Editing a nanobody against an AraC family transcriptional regulator

The target is an AraC family transcriptional regulator from Galbibacter marinus, possibly a single domain of it.

Target sequence: MSIYLYMQTTLYQSKYQRLGCIPFYSDSLELLNNPEYDQYIKIVYAPKGVRLRVDFNEYYCQVPTLFFVSPNQYLHFMELAGHGYLIYKPERKTH

Starting nanobody, numbered sequentially like the target: EVQLVESGGGVVQPGGSLRLSCVASRIIVSLRVMAWYRQTPGNQRDWLATILPNGLLLYADSVKGRFTVSRDNAKNTVYLQMNSLRPEDTALYYCRDQTEGYWGQGTLVTVSS

Predicted starting complex, target first:
């Protein structure tokens, strides 16, 4: 069972939460570095080989790694590998 | 077993518009992260646009404001509306189920005067 499909189904059914889950591959760099996510709480499931920066710290993942990124922290992906996930909670203004 | 069939490609003059369609089988597009990519000869496929199950739309800078991704859940179809087309938009356009990594076969768009 795909971890992505399970997470999407569970999140949609529980509360109509406005959560996103972006599966990524080596070809997804511009998708992940999109400023749309800057103000959101983010969790990154990064497989081996992913290189990313959180604020002033650069990480090169030697094993599958989870990153918890607060809103307004700087997150930037430099290299992608394998099959990973960016999970985020969008913030929206009410009407 | 999953099939993604793109259509709607063709030849169009600069400034023109086209709408691409991607009809999916054996998946439900509203439950998947669906994307459009394009490829020119000698280059890797470039990401263009993504639509998430929750309705969030994301675009590459090169197409933002000109291209719009959408879906019709009743037809299990994803669309790419392309406006203000330029010669550099000439490419083979692919639909992708990004959730599982499946690709369509592509539809050719040629923008020329």
């Amino acid at each position: 069972m795909s971890i992505y499909l399970y997470m999407q189904t569970t999140l949609y059914q529980s509360k109509y939460q406005r959560l996103g889950c972006i599966p990524f591959y080596s070809d997804s760099l511009e998708l992940l570095n999109n400023p749309e996510y800057d103000q959101y709480i983010k969790i990154v499931y990064a497989p081996k080989g992913v290189r990313l920066r959180v604020d002033f710290n650069e990480y090169y993942c030697q094993v599958p790694t989870l990153f918890f990124v607060s809103p307004n922290q700087y997150l930037h992906f430099m290299e992608l590998a394998g099959h990973g996930y960016l999970i985020y909670k969008p913030e929206r203004k009410t009407h | 077993e999953v099939q993604l069939v793109e259509s709607g490609g063709g030849v169009v003059q600069p400034g023109g518009s086209l709408r691409l369609s991607c009809v999916a089988s054996r998946i439900i597009v509203s439950l998947r992260v669906m994307a459009w990519y394009r490829q020119t000869p000698g280059n890797q496929r470039d990401w263009l646009a993504t639509i998430l199950p929750n309705g969030l739309l994301l675009y590459a800078d090169s197409v933002k404001g000109r291209f719009t991704v959408s879906r019709d859940n009743a037809k299990n179809t994803v669309y790419l509306q392309m406006n203000s087309l330029r010669p550099e938009d000439t490419a083979l356009y692919y639909c992708r189920d990004q959730t599982e990594g499946y690709w369509g076969q592509g539809t050719l768009v040629t923008v020329s005067s």

Every structure here, and every gain, loss or tie, is a computed estimate rather than a measurement.

Q: Round 1 edits the template, the best design so far, which for now is the starting nanobody. Is predicted binding preserved, improved or reduced following L56->Y and R96->V?

A: Greatly reduced. In the template, binder L56 in CDR2 rests against target E36 and Y88, while R96 in CDR3 lies against target Y25 and forms a salt bridge with D27. The variant has no reliable placement. Valine cannot pair with an acid, a plausible cost, but the edits are not tested separately.

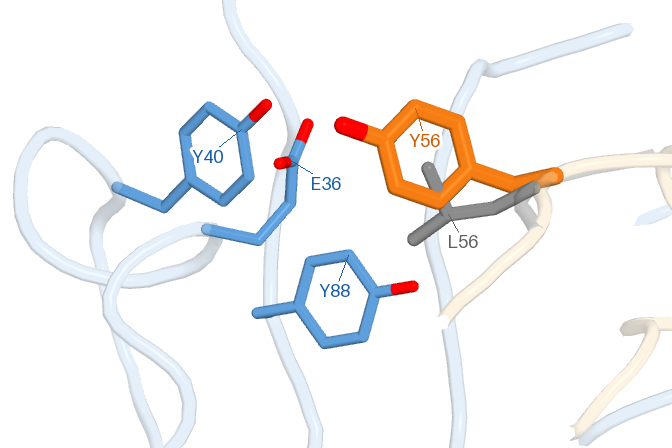
L56->Y laid onto the earlier pose near target E36, Y40 and Y88, with the old side chain gray, the new one orange and target residues blue. In every panel, a dashed line is a polar contact in that particular model; the description keeps to bonds found in a majority of the models.

Q: In round 2, what is the impact of N54->I on predicted binding strength?

A: It falls sharply. Binder N54 in CDR2 only grazes target L19, G20 and Y88, yet with isoleucine the model finds no convincing complex. Such faint contacts do not explain the loss, and the template stays.

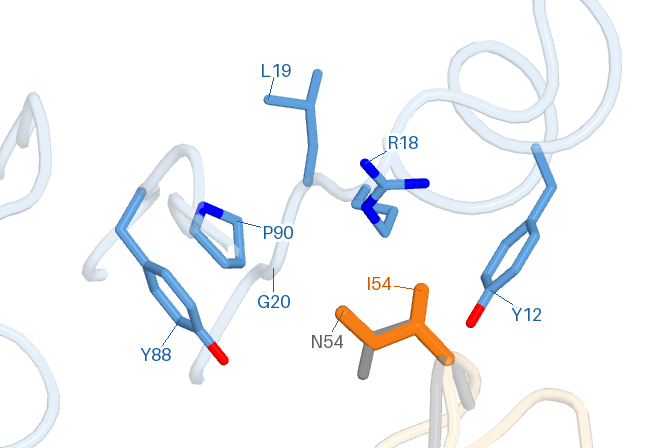
N54->I laid onto the earlier pose near target L19, G20 and Y88.

Q: Round 3: predicted gain, loss or no change from L58->R?

A: A large loss. Binder L58 in CDR2 nestles against target L31, E36 and Y37, and the variant's position is uncertain. Arginine might seem a good partner for E36, but the surface beside that acid is largely nonpolar and probably suits leucine better.

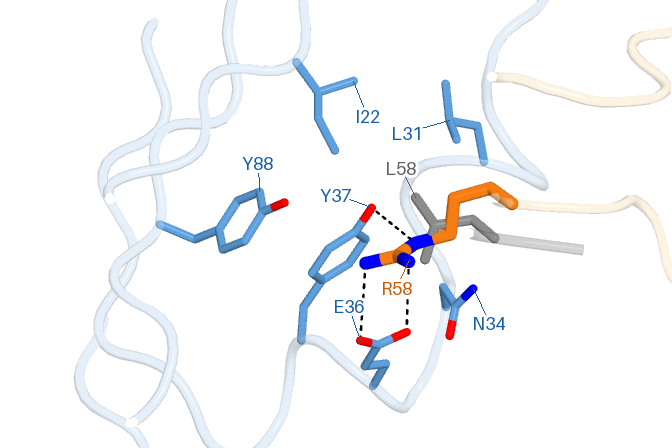
L58->R with target L31, E36 and Y37.

Q: In round 4, do L56->R and Q98->Y weaken the binder's predicted hold?

A: Yes, considerably. Binder Q98 in CDR3 hydrogen-bonds to the backbone of target P23, lies against Y25 and bonds to Y25 through its own backbone. Both replacements are larger and might crowd their sites, including L56's place by target E36 and Y88. With no trustworthy pose, neither can be singled out.

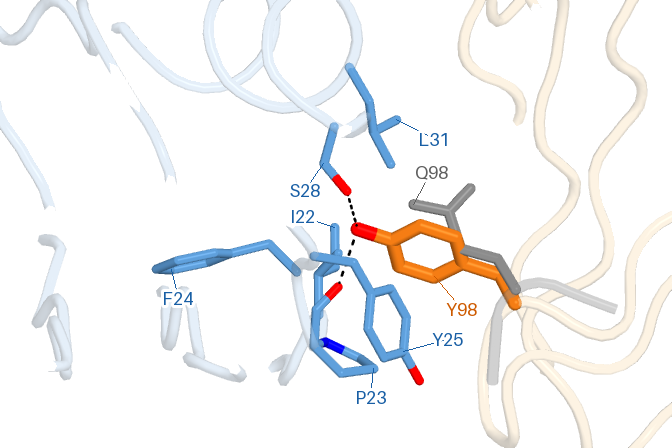
Q98->Y with target P23, F24 and Y25.

Q: If round 5's variant, N54->G with Q98->N, were built, would it be expected to beat the template?

A: Probably not; it is predicted to fall far short. Glycine makes CDR2 more flexible beside target L19 and G20, and asparagine shortens the side chain lying along target Y25. Either could matter, but no dependable complex emerges to tell us.

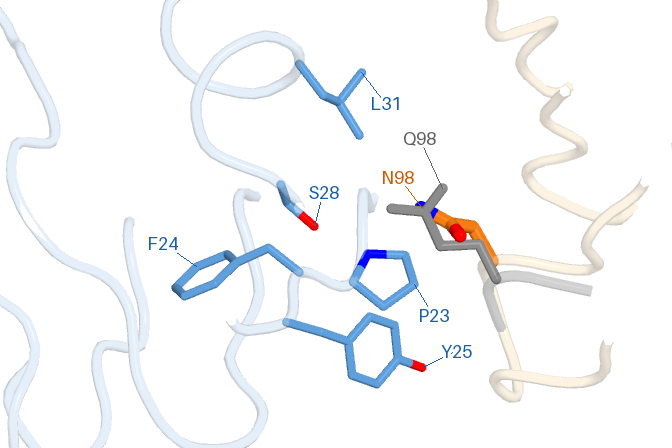
Q98->N with target P23, F24 and Y25.

Q: For round 6, is it correct that L52->W with L56->E outperforms the template in predicted binding?

A: Incorrect; it underperforms, and its placement is unresolved. Binder L52 in CDR2 sits against target I22 and Y88, where tryptophan may be too bulky. Glutamate at 56 would also bring a negative charge near target E36, so repulsion is another possible cause.

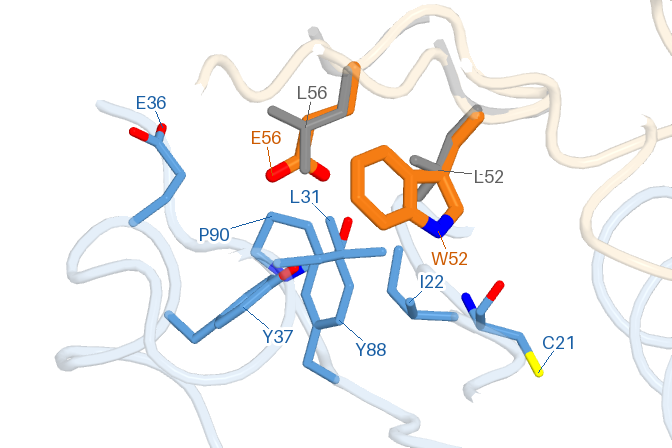
L52->W and L56->E laid onto the earlier pose near target I22, E36 and Y88.

Q: In round 7, is modelled binding preserved, improved or reduced following V33->T and L58->A?

A: Greatly reduced, with no credible pose. Binder V33 in CDR1 meets the nonpolar ring of target P23, and threonine swaps one of its methyl groups for a hydroxyl. Alanine removes most of the side chain touching target L31, E36 and Y37. Both edits plausibly sacrifice hydrophobic contact.

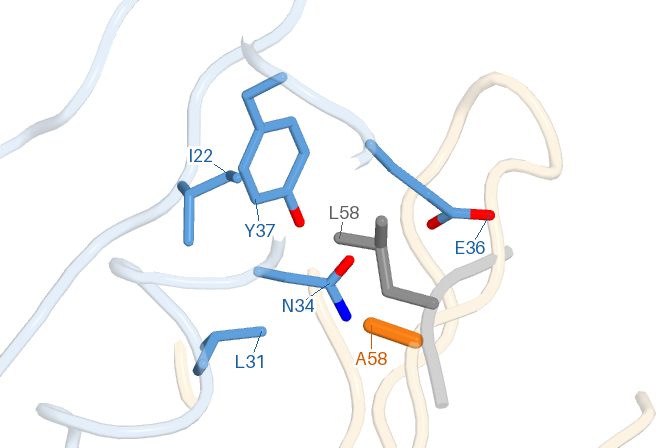
L58->A with target L31, E36 and Y37.

Q: What does round 8's T99->I do to predicted binding strength?

A: It drops steeply. Binder T99 in CDR3 only brushes target P23, Y25 and H83, and the variant cannot be placed with assurance. The position may prefer a polar side chain, though these light contacts do not establish why.

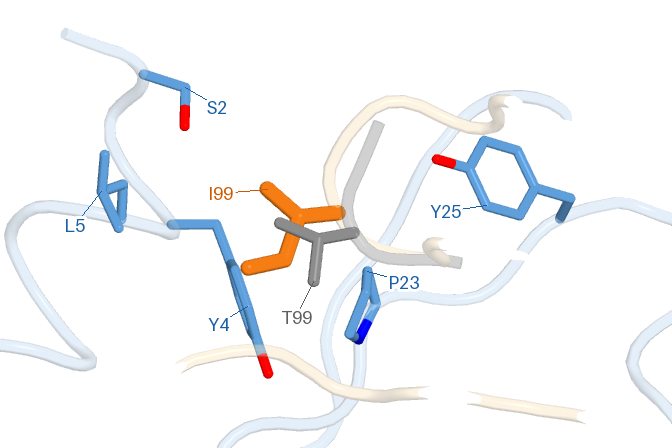
T99->I with target Y4, P23 and Y25.

Q: Round 9: computed gain, loss or no change from N54->M and E100->Y?

A: A loss. Binder N54 skims target L19, G20 and Y88, and E100 in CDR3 skims Y25. Larger, more hydrophobic side chains could in principle extend those contacts, but no settled complex appears. The contacts leave the result unexplained.

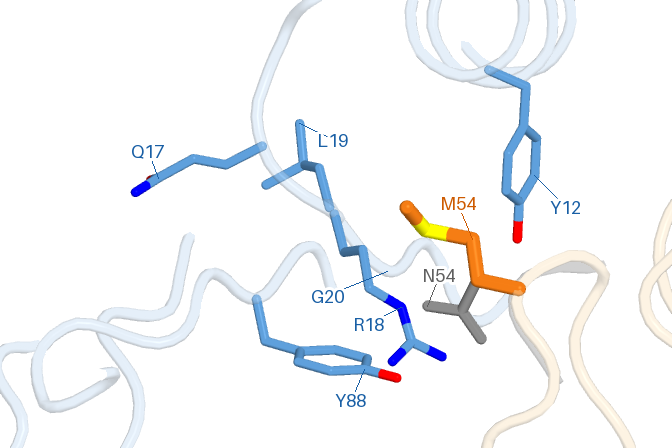
N54->M with target L19, G20 and Y88.

Q: In round 10, do L52->V and Q98->G loosen the modelled hold?

A: Yes, it is reduced, and the pose is doubtful. Valine has less reach toward target I22 and Y88, and glycine leaves no side chain to lie against target Y25. Lost packing is a reasonable guess at either position. The starting nanobody remains the template.

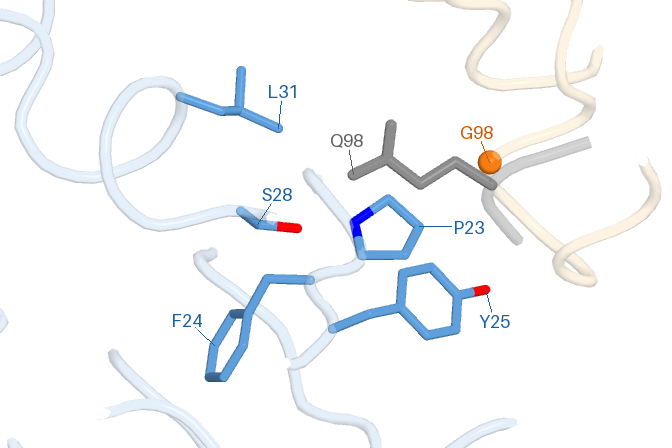
Q98->G with target P23, F24 and Y25.

Q: If round 11's G101->N variant were built, would it be expected to beat the template?

A: Most likely, yes; predicted binding improves. Binder G101 in CDR3 makes a backbone hydrogen bond to target Y25, whereas N101 rests against that tyrosine. The added side-chain contact, or a less flexible loop, may outweigh the lost bond. This lone edit earns the credit and enters the template.

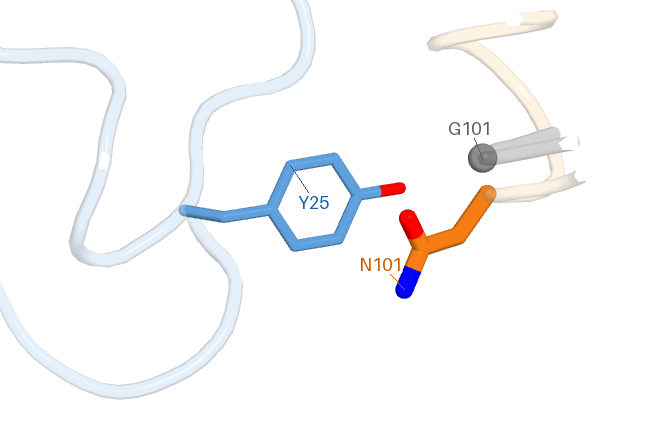
G101->N with target Y25.

Q: For round 12, is it correct that V33->W with L52->I is predicted to outperform the new template?

A: Incorrect; it underperforms badly and has no reliable placement. Tryptophan is far larger than the valine touching target P23, and isoleucine moves the branch of the side chain facing target I22 and Y88. Both remain hydrophobic, which suggests that shape matters at one or both sites.

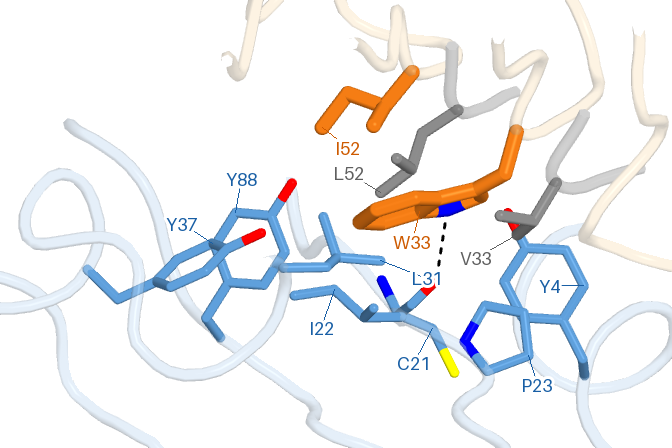
V33->W and L52->I with target I22, P23 and Y88.

Q: In round 13, is predicted binding preserved, improved or reduced following L58->M and E100->N?

A: Reduced, with the complex left uncertain. Methionine is nonpolar but may fit target L31, E36 and Y37 less snugly than branched leucine. Asparagine removes the charge from binder E100, which only grazes target S2 and Y25. Either edit could be responsible.

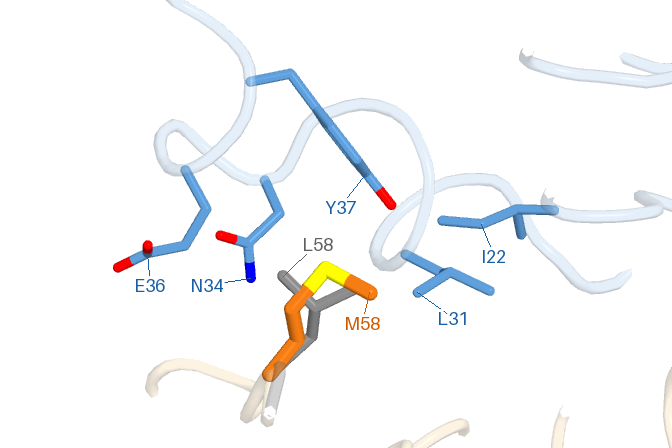
L58->M with target L31, E36 and Y37.

Q: What is the impact of round 14's P53->W on computed binding strength?

A: It decreases greatly. Binder P53 in CDR2, which rests on target Y12 in the starting design, now makes only glancing contact with Q8. The variant yields no convincing pose. Proline may hold the loop in shape, or tryptophan may simply lack room.

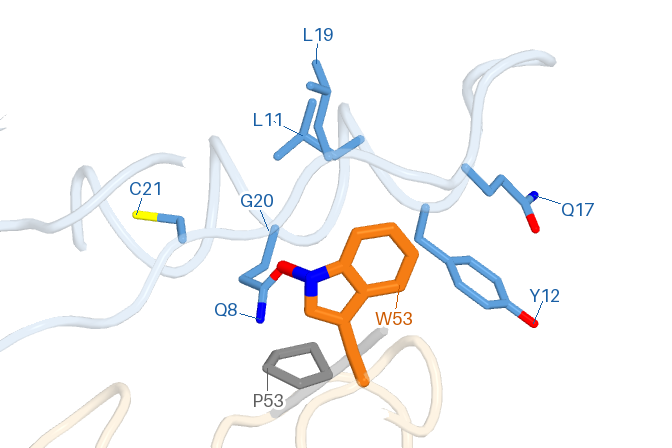
P53->W with target Q8, Y12 and L19.

Q: Round 15: predicted gain, loss or no change from L56->H and Q98->L?

A: A large gain. Binder H56 keeps leucine's contact with target E36 and Y88 and adds hydrogen bonds to both. Its compact ring can donate and accept such bonds, which seems to suit an acid beside a tyrosine. L98 gives up the bond to the backbone of target P23, but still lies against Y25 and keeps its own backbone bond to that residue.

Elsewhere, binder L52 gains contact with target G20, and L58 loses target L31. Binder framework residue D61 loses a backbone bond to target E30, but also escapes that residue's like charge. Both edits join the template, and the credit cannot be divided between them.

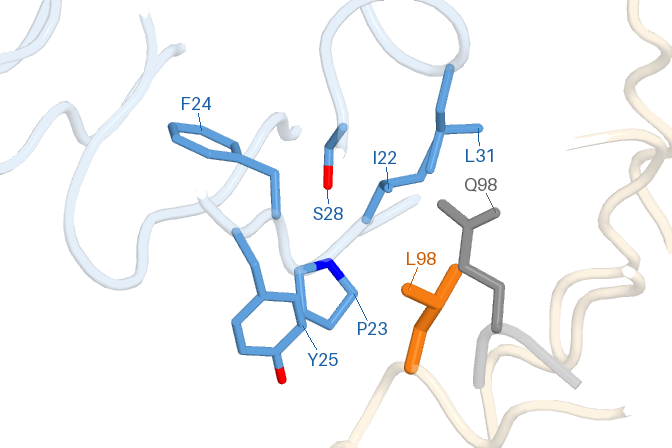
Q98->L with target P23, F24 and Y25.

Q: In round 16, does E100->D weaken the predicted hold?

A: No, it is about the same. Glutamate and aspartate both just brush target Y25. The charge is retained, and side-chain length seems to matter little at this edge of the interface. The template keeps E100.

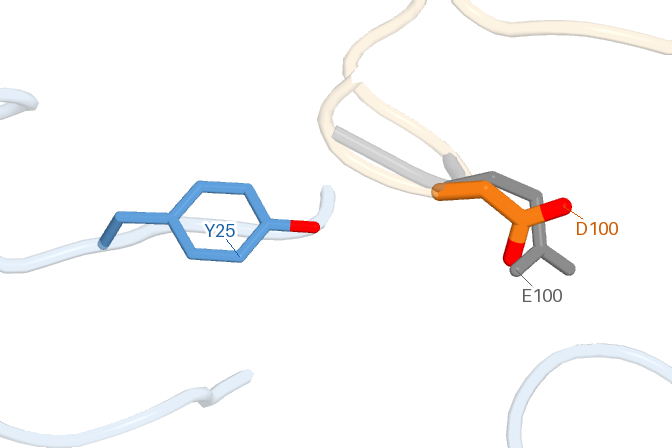
E100->D near target Y25, with the old binder laid onto the new pose.

Q: If round 17's variant, N54->I with T99->N, were built, would it be expected to beat the template?

A: Most likely, yes; predicted binding improves. Where binder N54 only skims target R18, L19 and G20, I54 settles against nonpolar L19 and P90 and makes a backbone hydrogen bond to R18. N99 replaces faint contact with target P23 and Y25 by touching and hydrogen-bonding to Y4. Binder L98 also gains contact with target P23. Both edits are carried forward.

Recall that N54->I alone is a large predicted loss in round 2. Its effect may depend on N99 or on the edits adopted since, or N99 may supply the gain.

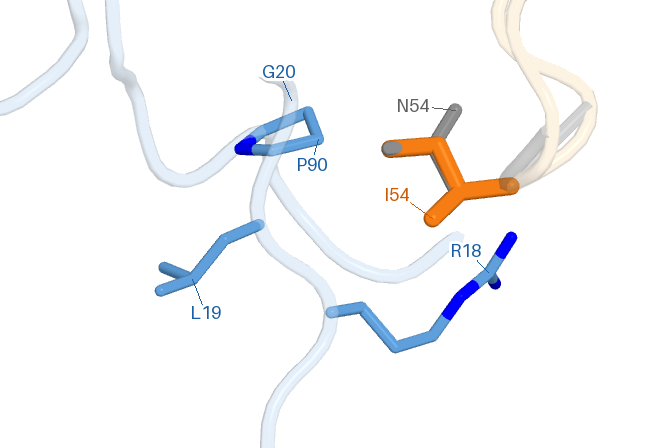
N54->I near target R18, L19 and P90, with the old binder laid onto the new pose.

Q: For round 18, is it correct that R32->N outperforms the template in modelled binding?

A: Incorrect; they are on par. Binder position 32 in CDR1 makes no lasting target contact as either arginine or asparagine, which probably explains why its charge is dispensable. The template keeps R32.

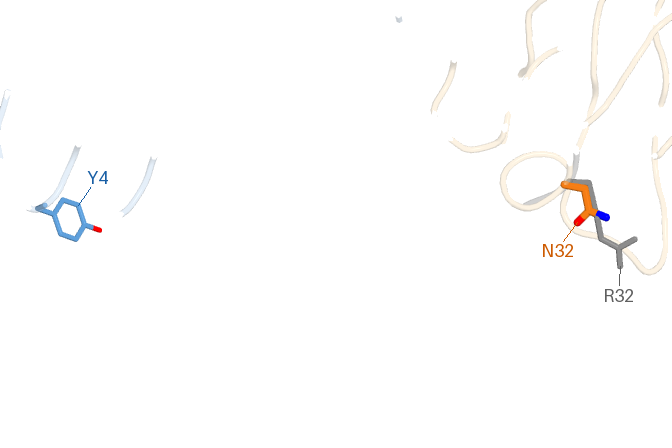
R32->N with target Y4.

Q: In round 19, is predicted binding preserved, improved or reduced following L31->I and R32->N?

A: Preserved. Binder L31 in CDR1 grazes target Q8, while neither I31 nor N32 touches the target consistently. Little contact is at stake, and neither edit is adopted.

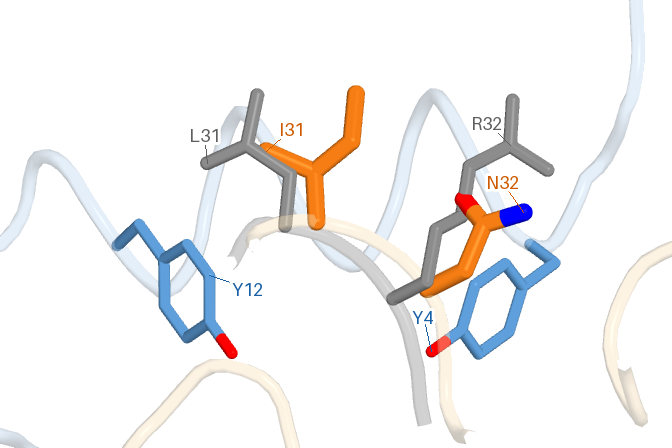
L31->I and R32->N with target Y4 and Y12.

The best design overall comes from round 17 and carries N54->I, L56->H, Q98->L, T99->N and G101->N. It is predicted to bind far better than the start, and its interface is modelled with confidence.

Final sequence: EVQLVESGGGVVQPGGSLRLSCVASRIIVSLRVMAWYRQTPGNQRDWLATILPIGHLLYADSVKGRFTVSRDNAKNTVYLQMNSLRPEDTALYYCRDLNENYWGQGTLVTVSS

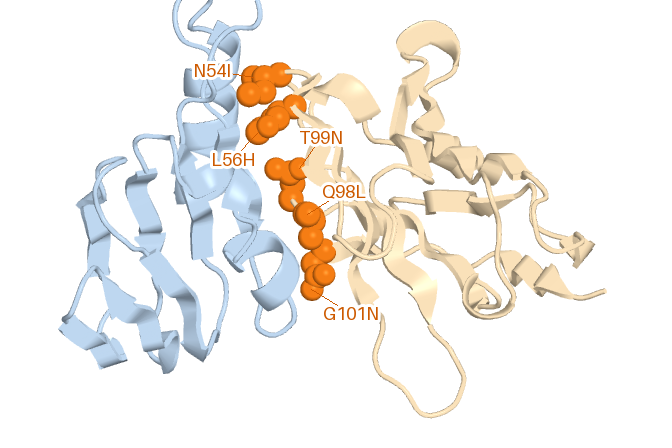
The whole final complex, with the target pale blue, the binder pale orange and side chains that differ from the start as orange spheres.

For this target, the predictions favor well-fitted nonpolar side chains with selected polar partners. Binder V33 covers target P23, L52 meets G20, I22 and Y88, and L58 meets E36 and Y37. Framework W47 lies against target E30 and L31. Binder H56 hydrogen-bonds to target E36 and Y88 and touches Y40, while the backbone of Y59 bonds to target N34. I54 fits by target L19 and P90, though only in the later setting.

In CDR3, the predictions favor positively charged R96 opposite target D27, leucine at 98 against P23 and Y25, and asparagines at 99 for Y4 and at 101 for Y25. Binder positions 31, 32 and 100 tolerate some modest swaps without predicted benefit.

The predictions argue against arginine at 58, tryptophan at 53 and isoleucine at 99, each costly on its own. Less certainly, because the edits come in pairs, they discourage replacing V33, L52 or R96, shrinking 58 or 98, and putting tyrosine, arginine or glutamate at 56.